Fitting a minibinder to a nuclear transport factor 2 family protein

The surface this binder covers is mostly a face of beta sheet, with valines, a leucine and a tyrosine bordered by charged residues. On one side, a strand offers its backbone for hydrogen bonding, and on the other, the sheet gives way to a loop and a helix. The target is a nuclear transport factor 2 family protein from Pseudomonadota, and the binder is a 68-residue minibinder.

Target sequence: MQRTVHDYLKALEAGDADKAASLFIPDGWVESPFLGRLPVRQFIKKVAESSKGTKLTVHDVLVSAEGHLRAVAYYLYDWRLKDGSRVAFDCADVFNFDPSSGRIQSIVLVYDTHPVRGVVESKYP

Starting binder: SNYSKGYLIELYEVKGYLFLILEIRGKYKVFSPYDPEYYDLKKKTFKTLEEARKIAKEEIKKFLEKEN

Structure prediction before any mutation:
Amino acid sequence: MQRTVHDYLKALEAGDADKAASLFIPDGWVESPFLGRLPVRQFIKKVAESSKGTKLTVHDVLVSAEGHLRAVAYYLYDWRLKDGSRVAFDCADVFNFDPSSGRIQSIVLVYDTHPVRGVVESKYP
Amino acid sequence: SNYSKGYLIELYEVKGYLFLILEIRGKYKVFSPYDPEYYDLKKKTFKTLEEARKIAKEEIKKFLEKEN
Repeated sequence: MQRTVHDYLKALEAGDADKAASLFIPDGWVESPFLGRLPVRQFIKKVAESSKGTKLTVHDVLVSAEGHLRAVAYYLYDWRLKDGSRVAFDCADVFNFDPSSGRIQSIVLVYDTHPVRGVVESKYP
Repeated sequence: SNYSKGYLIELYEVKGYLFLILEIRGKYKVFSPYDPEYYDLKKKTFKTLEEARKIAKEEIKKFLEKEN
């Protein structure tokens, strides 16, 4: 689980939609507060299109204390937008894994929208 | 890093939003998606799970009041 989480964050940072999709089951999806639920390739492409550059700094990778097939990536998302502005915020991404394959089934983004609320809302109407 | 291992302790799903209690190096953090009054909450750690649960429940209560 932890290796797959790190591999996903690297793909997200690089905007590599194919690499990210390879870590998911075929029907895998990502859900975010402002983009809703999207197939993983579409999510990565939309994030990459809105960004001049992205850097992720991992704080911790957390496993379920109760043994659920679930993990959390806790990291700083440092987002440079195409208009030249820069926004940085902490994210917690909740990963659910498929028990039969060990691949990612879904990710739900949990992040503090306070520093980015206006920027994200205007960018993804 | 070697000290970054931790646990997802509790997850609350409320109207499609997730509230989390994480344990990192023996202390607890509460993660809330949409409460600007608790922006500094992510910088705080709590010594006990009971303290973290109390804060998470308060966060959920404030979220539900805003949705009304």

Every structure and binding outcome here is computed, not measured. A script picks the mutations, and each trial is made on the best design so far and compared with it.

The first trial makes L11→A and K42→L in the binder. L11, on the first strand, rests against the target's R70, while K42, in a loop, only grazes target Y74, D90 and D112. With these mutations, predicted binding is compromised, and the starting design stays. A11 has no lasting contact, and L42 remains as peripheral as the lysine. Lost packing on R70 is a plausible cause, though the two effects cannot be separated.

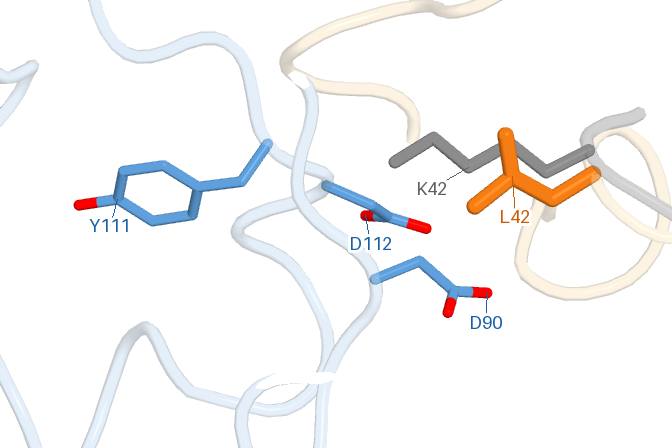
K42→L beside target D90, Y111 and D112, with the old side chain gray, the new one orange and target residues blue. The close-ups each come from a single predicted structure, whose polar contacts are dashed; the discussion ignores those that don't recur across predictions.

Next come G6→L and I24→N. The binder's G6, in a loop, forms a backbone hydrogen bond with target V63, and I24, on the second strand, lies against target D60, L62 and Y74. With both installed, the design is expected to be a far inferior binder and is dropped. It cannot be placed reliably on the target, so there are no new contacts to read. Leucine might crowd the backbone pairing, or polar asparagine might suit the largely greasy patch poorly.

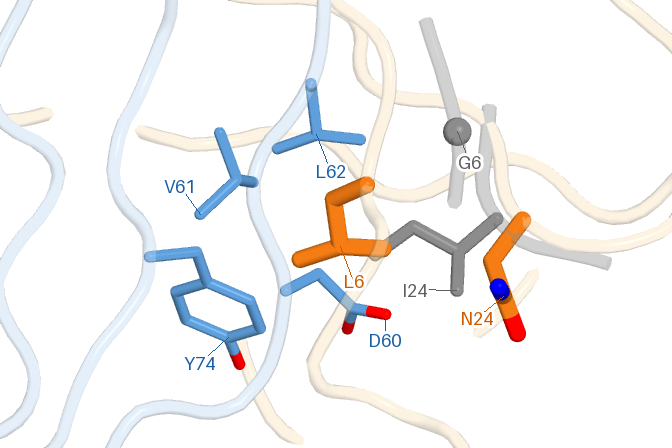
G6→L and I24→N laid onto the earlier design's pose, with target D60, V61, L62 and Y74.

The third trial combines L18→Y and K42→W. L18, on the binder's second strand, touches target V94, V108 and V110, while K42 hardly reaches the target. Following these mutations, the binder is predicted to bind more strongly, and both carry forward. Y18 keeps V94 and V108. W42 spreads across target D90, C91, A92, V110, Y111 and D112, taking over some ground from the binder's F31. The broad indole ring probably fills space that lysine left open, although Y18 may share the credit.

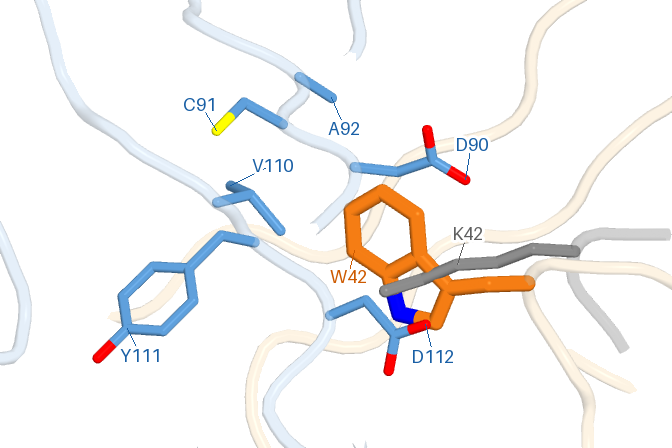
K42→W with target D90, C91, A92, V110, Y111 and D112.

E23→L and E37→R replace two binder glutamates, one on the second strand skimming target L62, the other in a loop skimming target H114. The variant is computed to bind about as well as the best design so far and is not kept. L23 still only brushes L62, and R37 finds no regular partner, so both seem too marginal to matter much.

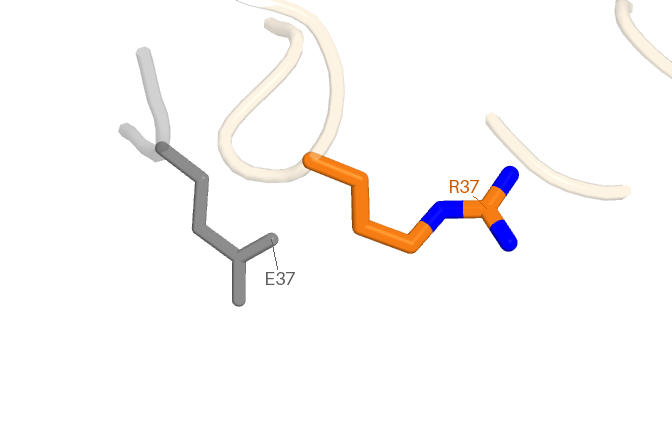
E37→R, with the old binder laid onto the new pose and no target residue near enough to draw.

The next mutation is L8→F, on the binder's first strand. L8 pairs its backbone with target V63 and A65 and sets its side chain against R70 and V72. The modelled hold is looser, so leucine stays. F8 merely grazes A65, and the binder's L11 leaves R70, despite new hydrogen bonds to target T113 and H114 elsewhere. The ring probably fits poorly where leucine sat.

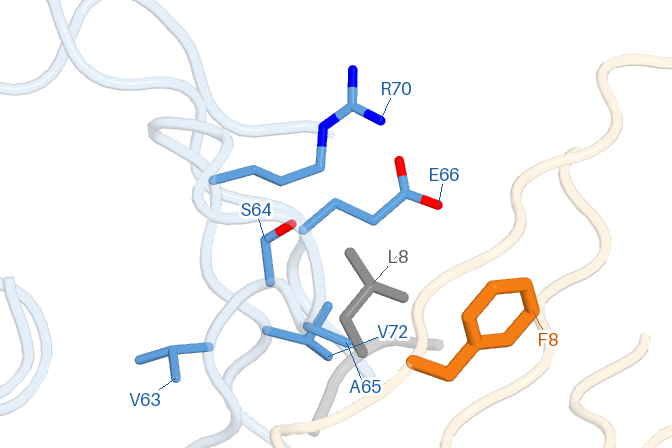
L8→F with target V63, S64, A65, E66, R70 and V72.

P33→Y alters a binder loop proline that now lightly touches target V110 and T113. Predicted binding is essentially unchanged, and proline is retained. The tyrosine leans on T113 and on the target's own P33, but the added contact brings no clear benefit.

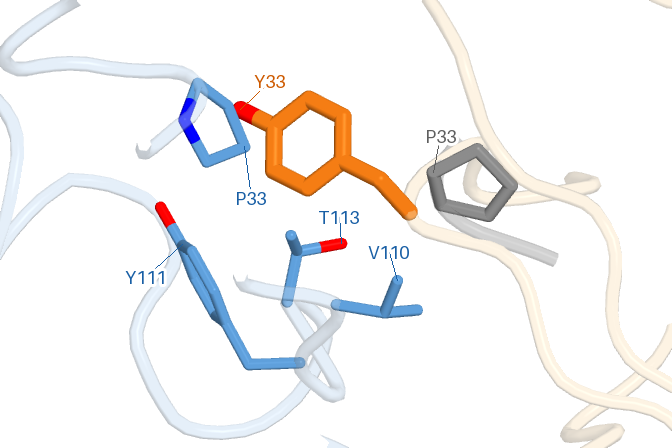
Binder P33→Y with target P33, V110, Y111 and T113.

The seventh trial pairs I24→V with W42→Q. The binder's I24 covers target D60, L62 and Y74, and W42 covers D90 to A92 and V110 to D112. With these installed, the design is expected to be an inferior binder, and neither is kept. V24 no longer reaches D60. Q42 hydrogen bonds to the backbone of D90 but gives up the rest of the tryptophan's patch. Both mutations shrink the covered surface, and either could be responsible.

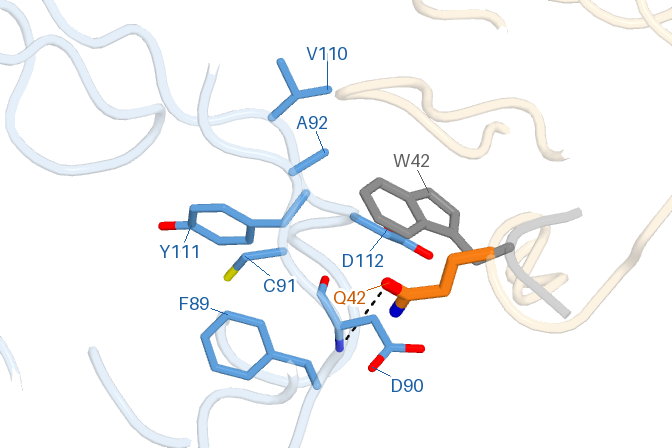
W42→Q with target F89 to A92 and V110 to D112.

L8→R puts a charge at the binder position that pairs with target V63 and A65 and nestles against R70 and V72. Following this mutation, the binder is predicted to bind far more weakly, and leucine remains. R8 forms a salt bridge with target E66, but the backbone pairing vanishes and the binder shifts, taking its L11 off R70 and its Y18 off V94. A long, positive side chain is probably unwelcome between a valine and another arginine.

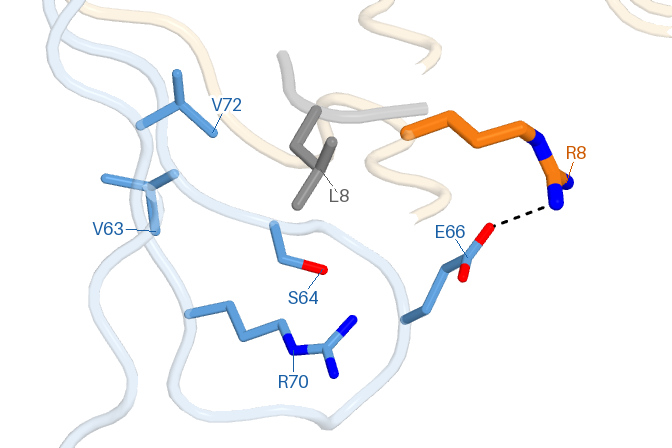
L8→R with target V63, S64, E66, R70 and V72.

P36→S changes a binder loop residue that just reaches target R117. The variant is computed to be a better binder than the best design so far and takes its place. The backbone of S36 hydrogen bonds to target H114. Nearby, the binder's D35 gains a hydrogen bond to H114 and a salt bridge with R117, its Y39 settles against H114, and its D40 no longer sits close to the like-charged target D112. Removing proline's ring likely lets the whole loop rearrange.

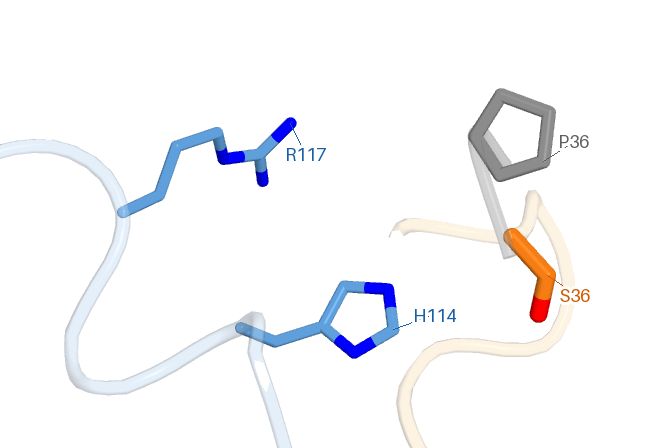
P36→S with target H114 and R117.

The tenth trial makes Y18→T, where the binder's tyrosine lies over target V94 and V108. The modelled hold is looser, so tyrosine stays. T18 touches V110 instead, and although the binder's L11 picks up V94, its S36 loses the bond to H114. Threonine seems too short to span the valines that leucine and tyrosine both reach.

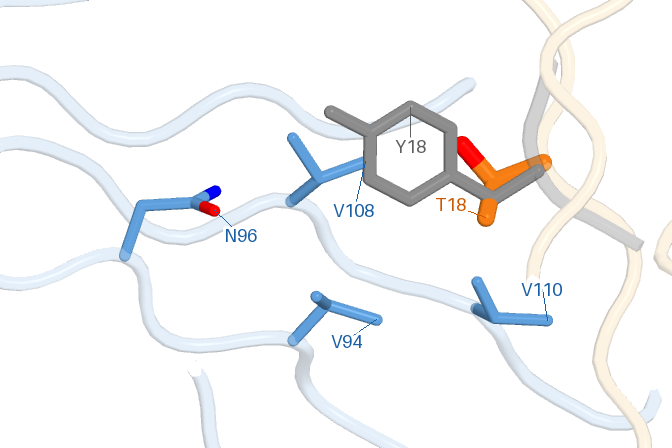
Y18→T with target V94, N96, V108 and V110.

K43→H replaces a binder loop lysine that has no consistent contact with the target. Binding is predicted to be about the same, and the mutation is left behind. H43 only skims target D90 and D112, apparently too lightly to make a difference.

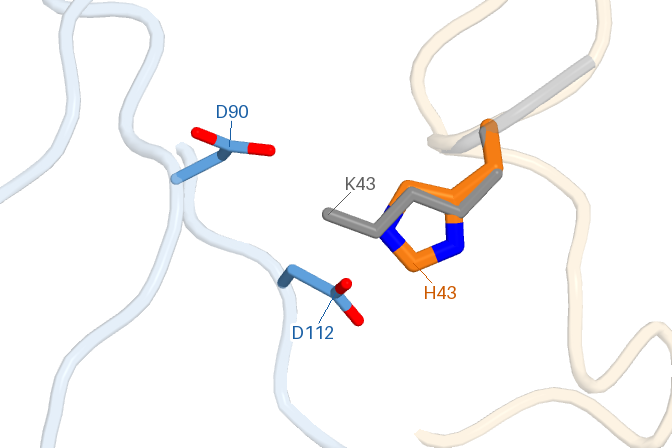
K43→H with target D90 and D112.

L8→F now returns, this time in a binder carrying S36. The leucine still bonds to target V63 and A65 and touches R70 and V72. With phenylalanine installed, the design is expected to be an inferior binder and is set aside. F8 keeps the V63 bond and meets S64 and V72, but the A65 bond is gone, and neither it nor the binder's L11 holds R70. The ring again appears to disturb the strand pairing.

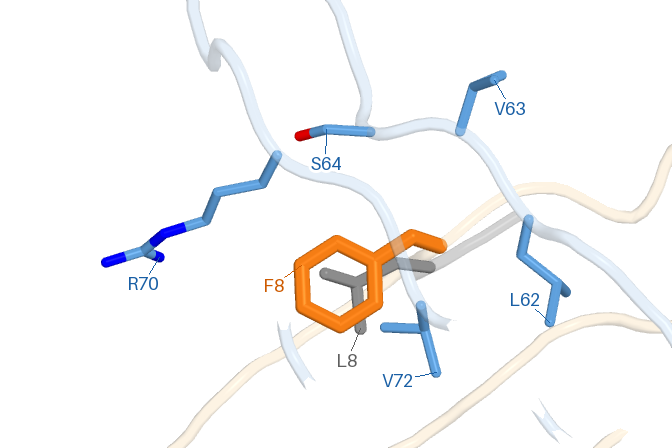
L8→F with target L62, V63, S64, R70 and V72.

L8→M tries an unbranched side chain at the same site against target R70 and V72. Following this mutation, the binder is predicted to bind more weakly, so methionine is not adopted. M8 preserves leucine's contacts and adds target S64, while the binder's D35 and S36 lose their hydrogen bonds to H114. Those losses may matter, but the local contacts do not explain the result.

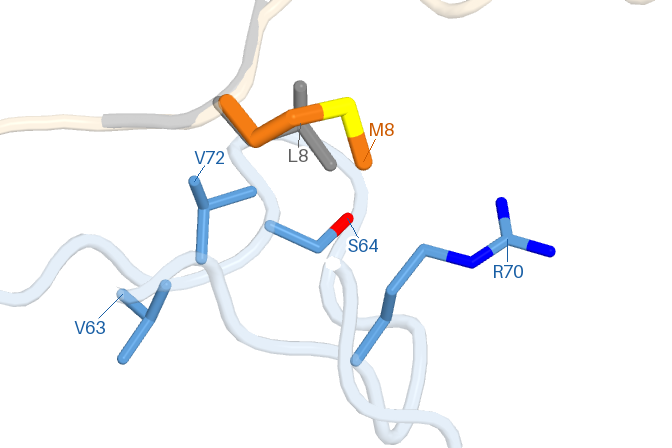
L8→M with target V63, S64, R70 and V72.

P33→G removes the side chain of the binder proline that grazes target V110, Y111 and T113. The variant is computed to bind better than the best design so far, and glycine carries forward. G33 itself makes little contact. Elsewhere, the binder's D35 meets target T113, its S36 backbone bonds to R117 and its W42 reaches Y74, while its K29 leaves Y74 and D35 loses the H114 bond. Since tyrosine here made little difference, the gain may come from glycine's unusual backbone freedom.

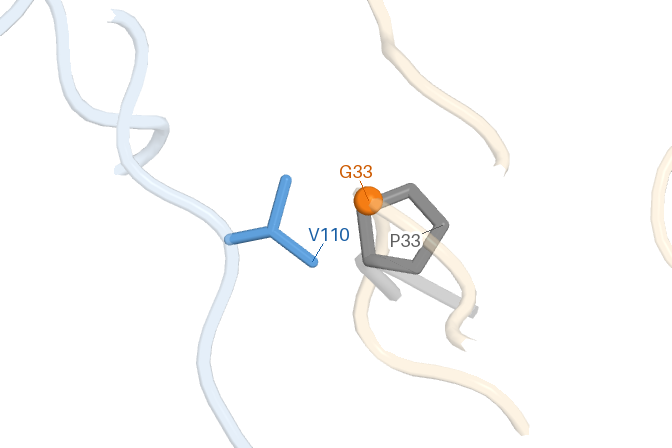
Binder P33→G with target V110.

The next trial makes Y7→F and G33→A. Y7, on the binder's first strand, lies against target V63 and A65, and G33 brushes target P33 and V110. The modelled hold is looser, and both are discarded. F7 keeps the tyrosine's contacts. A33 rests on V110, but binder D35 stops packing against target T113, and binder W42 against target Y74. This partial reversal of glycine's gains points toward alanine, though the missing hydroxyl at position 7 could contribute.

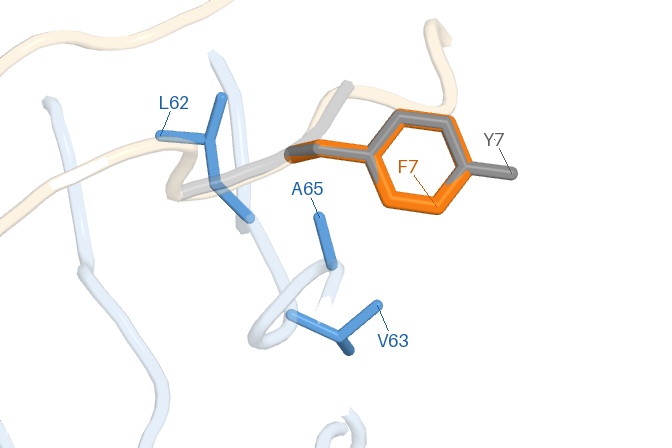
Y7→F with target L62, V63 and A65.

L8→I comes together with Y38→M. The binder's L8 has its usual partners, target V63, A65, R70 and V72, while Y38, in a loop, skims target H114. Predicted binding is compromised, and neither mutation stays. I8 keeps the backbone bonds and touches more of the target, including L62, S64 and A71, while M38 remains marginal. The contacts offer no clear explanation, and neither mutation can be singled out.

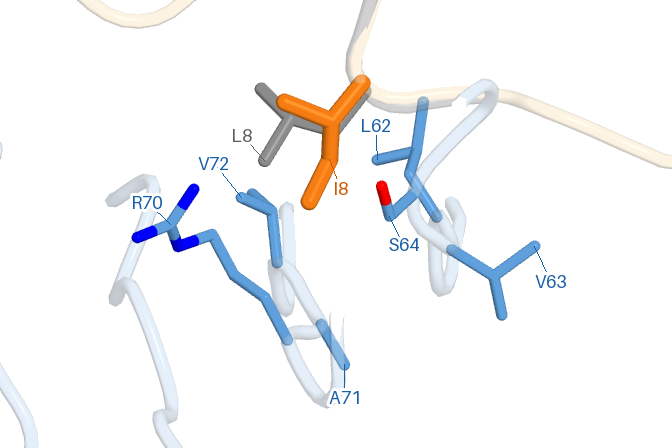
L8→I with target L62 to S64 and R70 to V72.

The seventeenth trial combines L22→S and S32→P. L22, on the binder's second strand, presses against target L62 and V72, and S32, on the third, just reaches V110 and Y111. With both installed, the design is expected to be a superior binder, and both are kept. S22 only grazes L62, and P32 touches as little as serine did. However, the binder's L20 trades target V110 for V72, its K29 returns to Y74, and its K43 forms a salt bridge with D90. The sheet may be settling into a better fit, through either mutation or both.

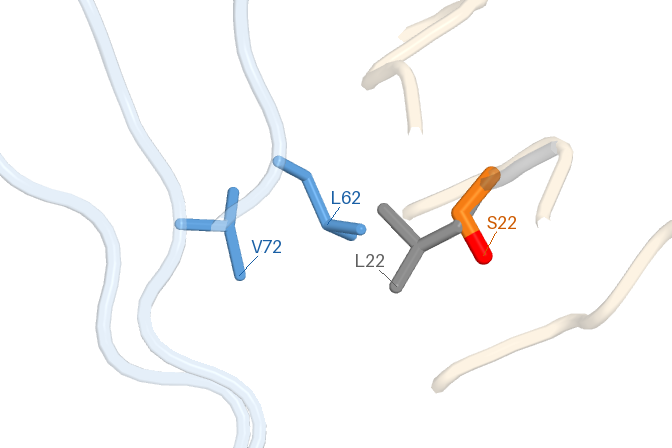
L22→S with target L62 and V72.

G6→V adds a side chain to the binder glycine whose backbone bonds to target V63. The variant is computed to be about as good a binder as the best design so far, so glycine stays. V6 keeps the bond and adds contact with target D60 and L62, suggesting that there is room here but little reward for filling it.

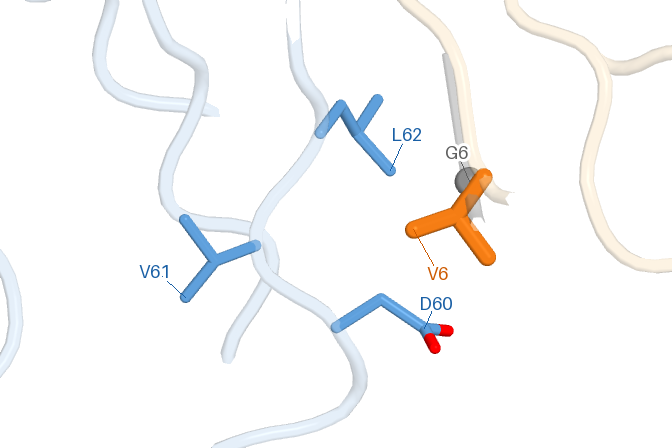
G6→V with target D60, V61 and L62.

The best design overall is the one from the seventeenth trial, carrying L18→Y, L22→S, S32→P, P33→G, P36→S and K42→W. It is predicted to bind far better than the starting design, and its interface is modelled with confidence.

Final binder: SNYSKGYLIELYEVKGYYFLISEIRGKYKVFPGYDSEYYDLWKKTFKTLEEARKIAKEEIKKFLEKEN

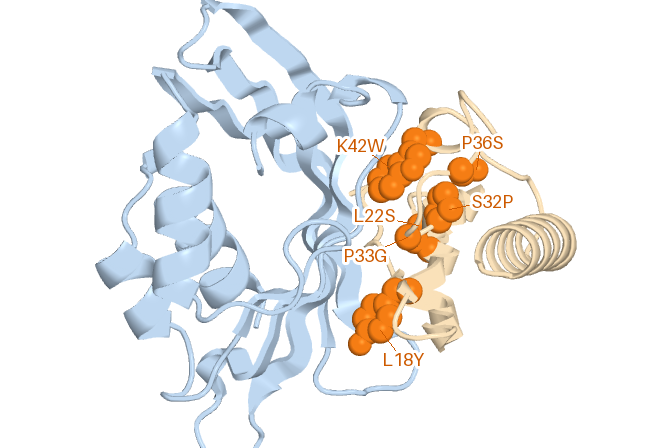
The final complex, with the target pale blue, the binder pale orange and side chains that differ from the start as orange spheres.

Against this target, the predictions favor a binder that pairs its backbone with target V63 and A65 through G6 and L8, supported by Y7 and L11. Position 8 prefers leucine: phenylalanine, methionine and especially arginine fare worse, as does isoleucine in a double mutant. Across the sheet, the favored binder side chains are sizeable and hydrophobic or aromatic, with Y18 on target V94 and V108, L20 on V72 and V94, I24 on L62 and Y74, and F31 on Y74 and A92. Binder W42 spans the patch around target A92 and V110, though it is never tested alone. Shrinking position 18 weakens predicted binding, as do the paired mutations that shrink 11, 24 or 42, whereas 22 can be small alongside P32.

Around the rim, the favored design matches charges, setting binder R25, D35 and K43 against target D60, R117 and D90, respectively. In the loop facing target T113, H114 and R117, the predictions prefer glycine at binder position 33 and serine at 36 to the original prolines, probably because the loop can then adapt. They give little reason to chase extra contacts for their own sake, and they argue against trading the backbone pairing at position 8 for a salt bridge.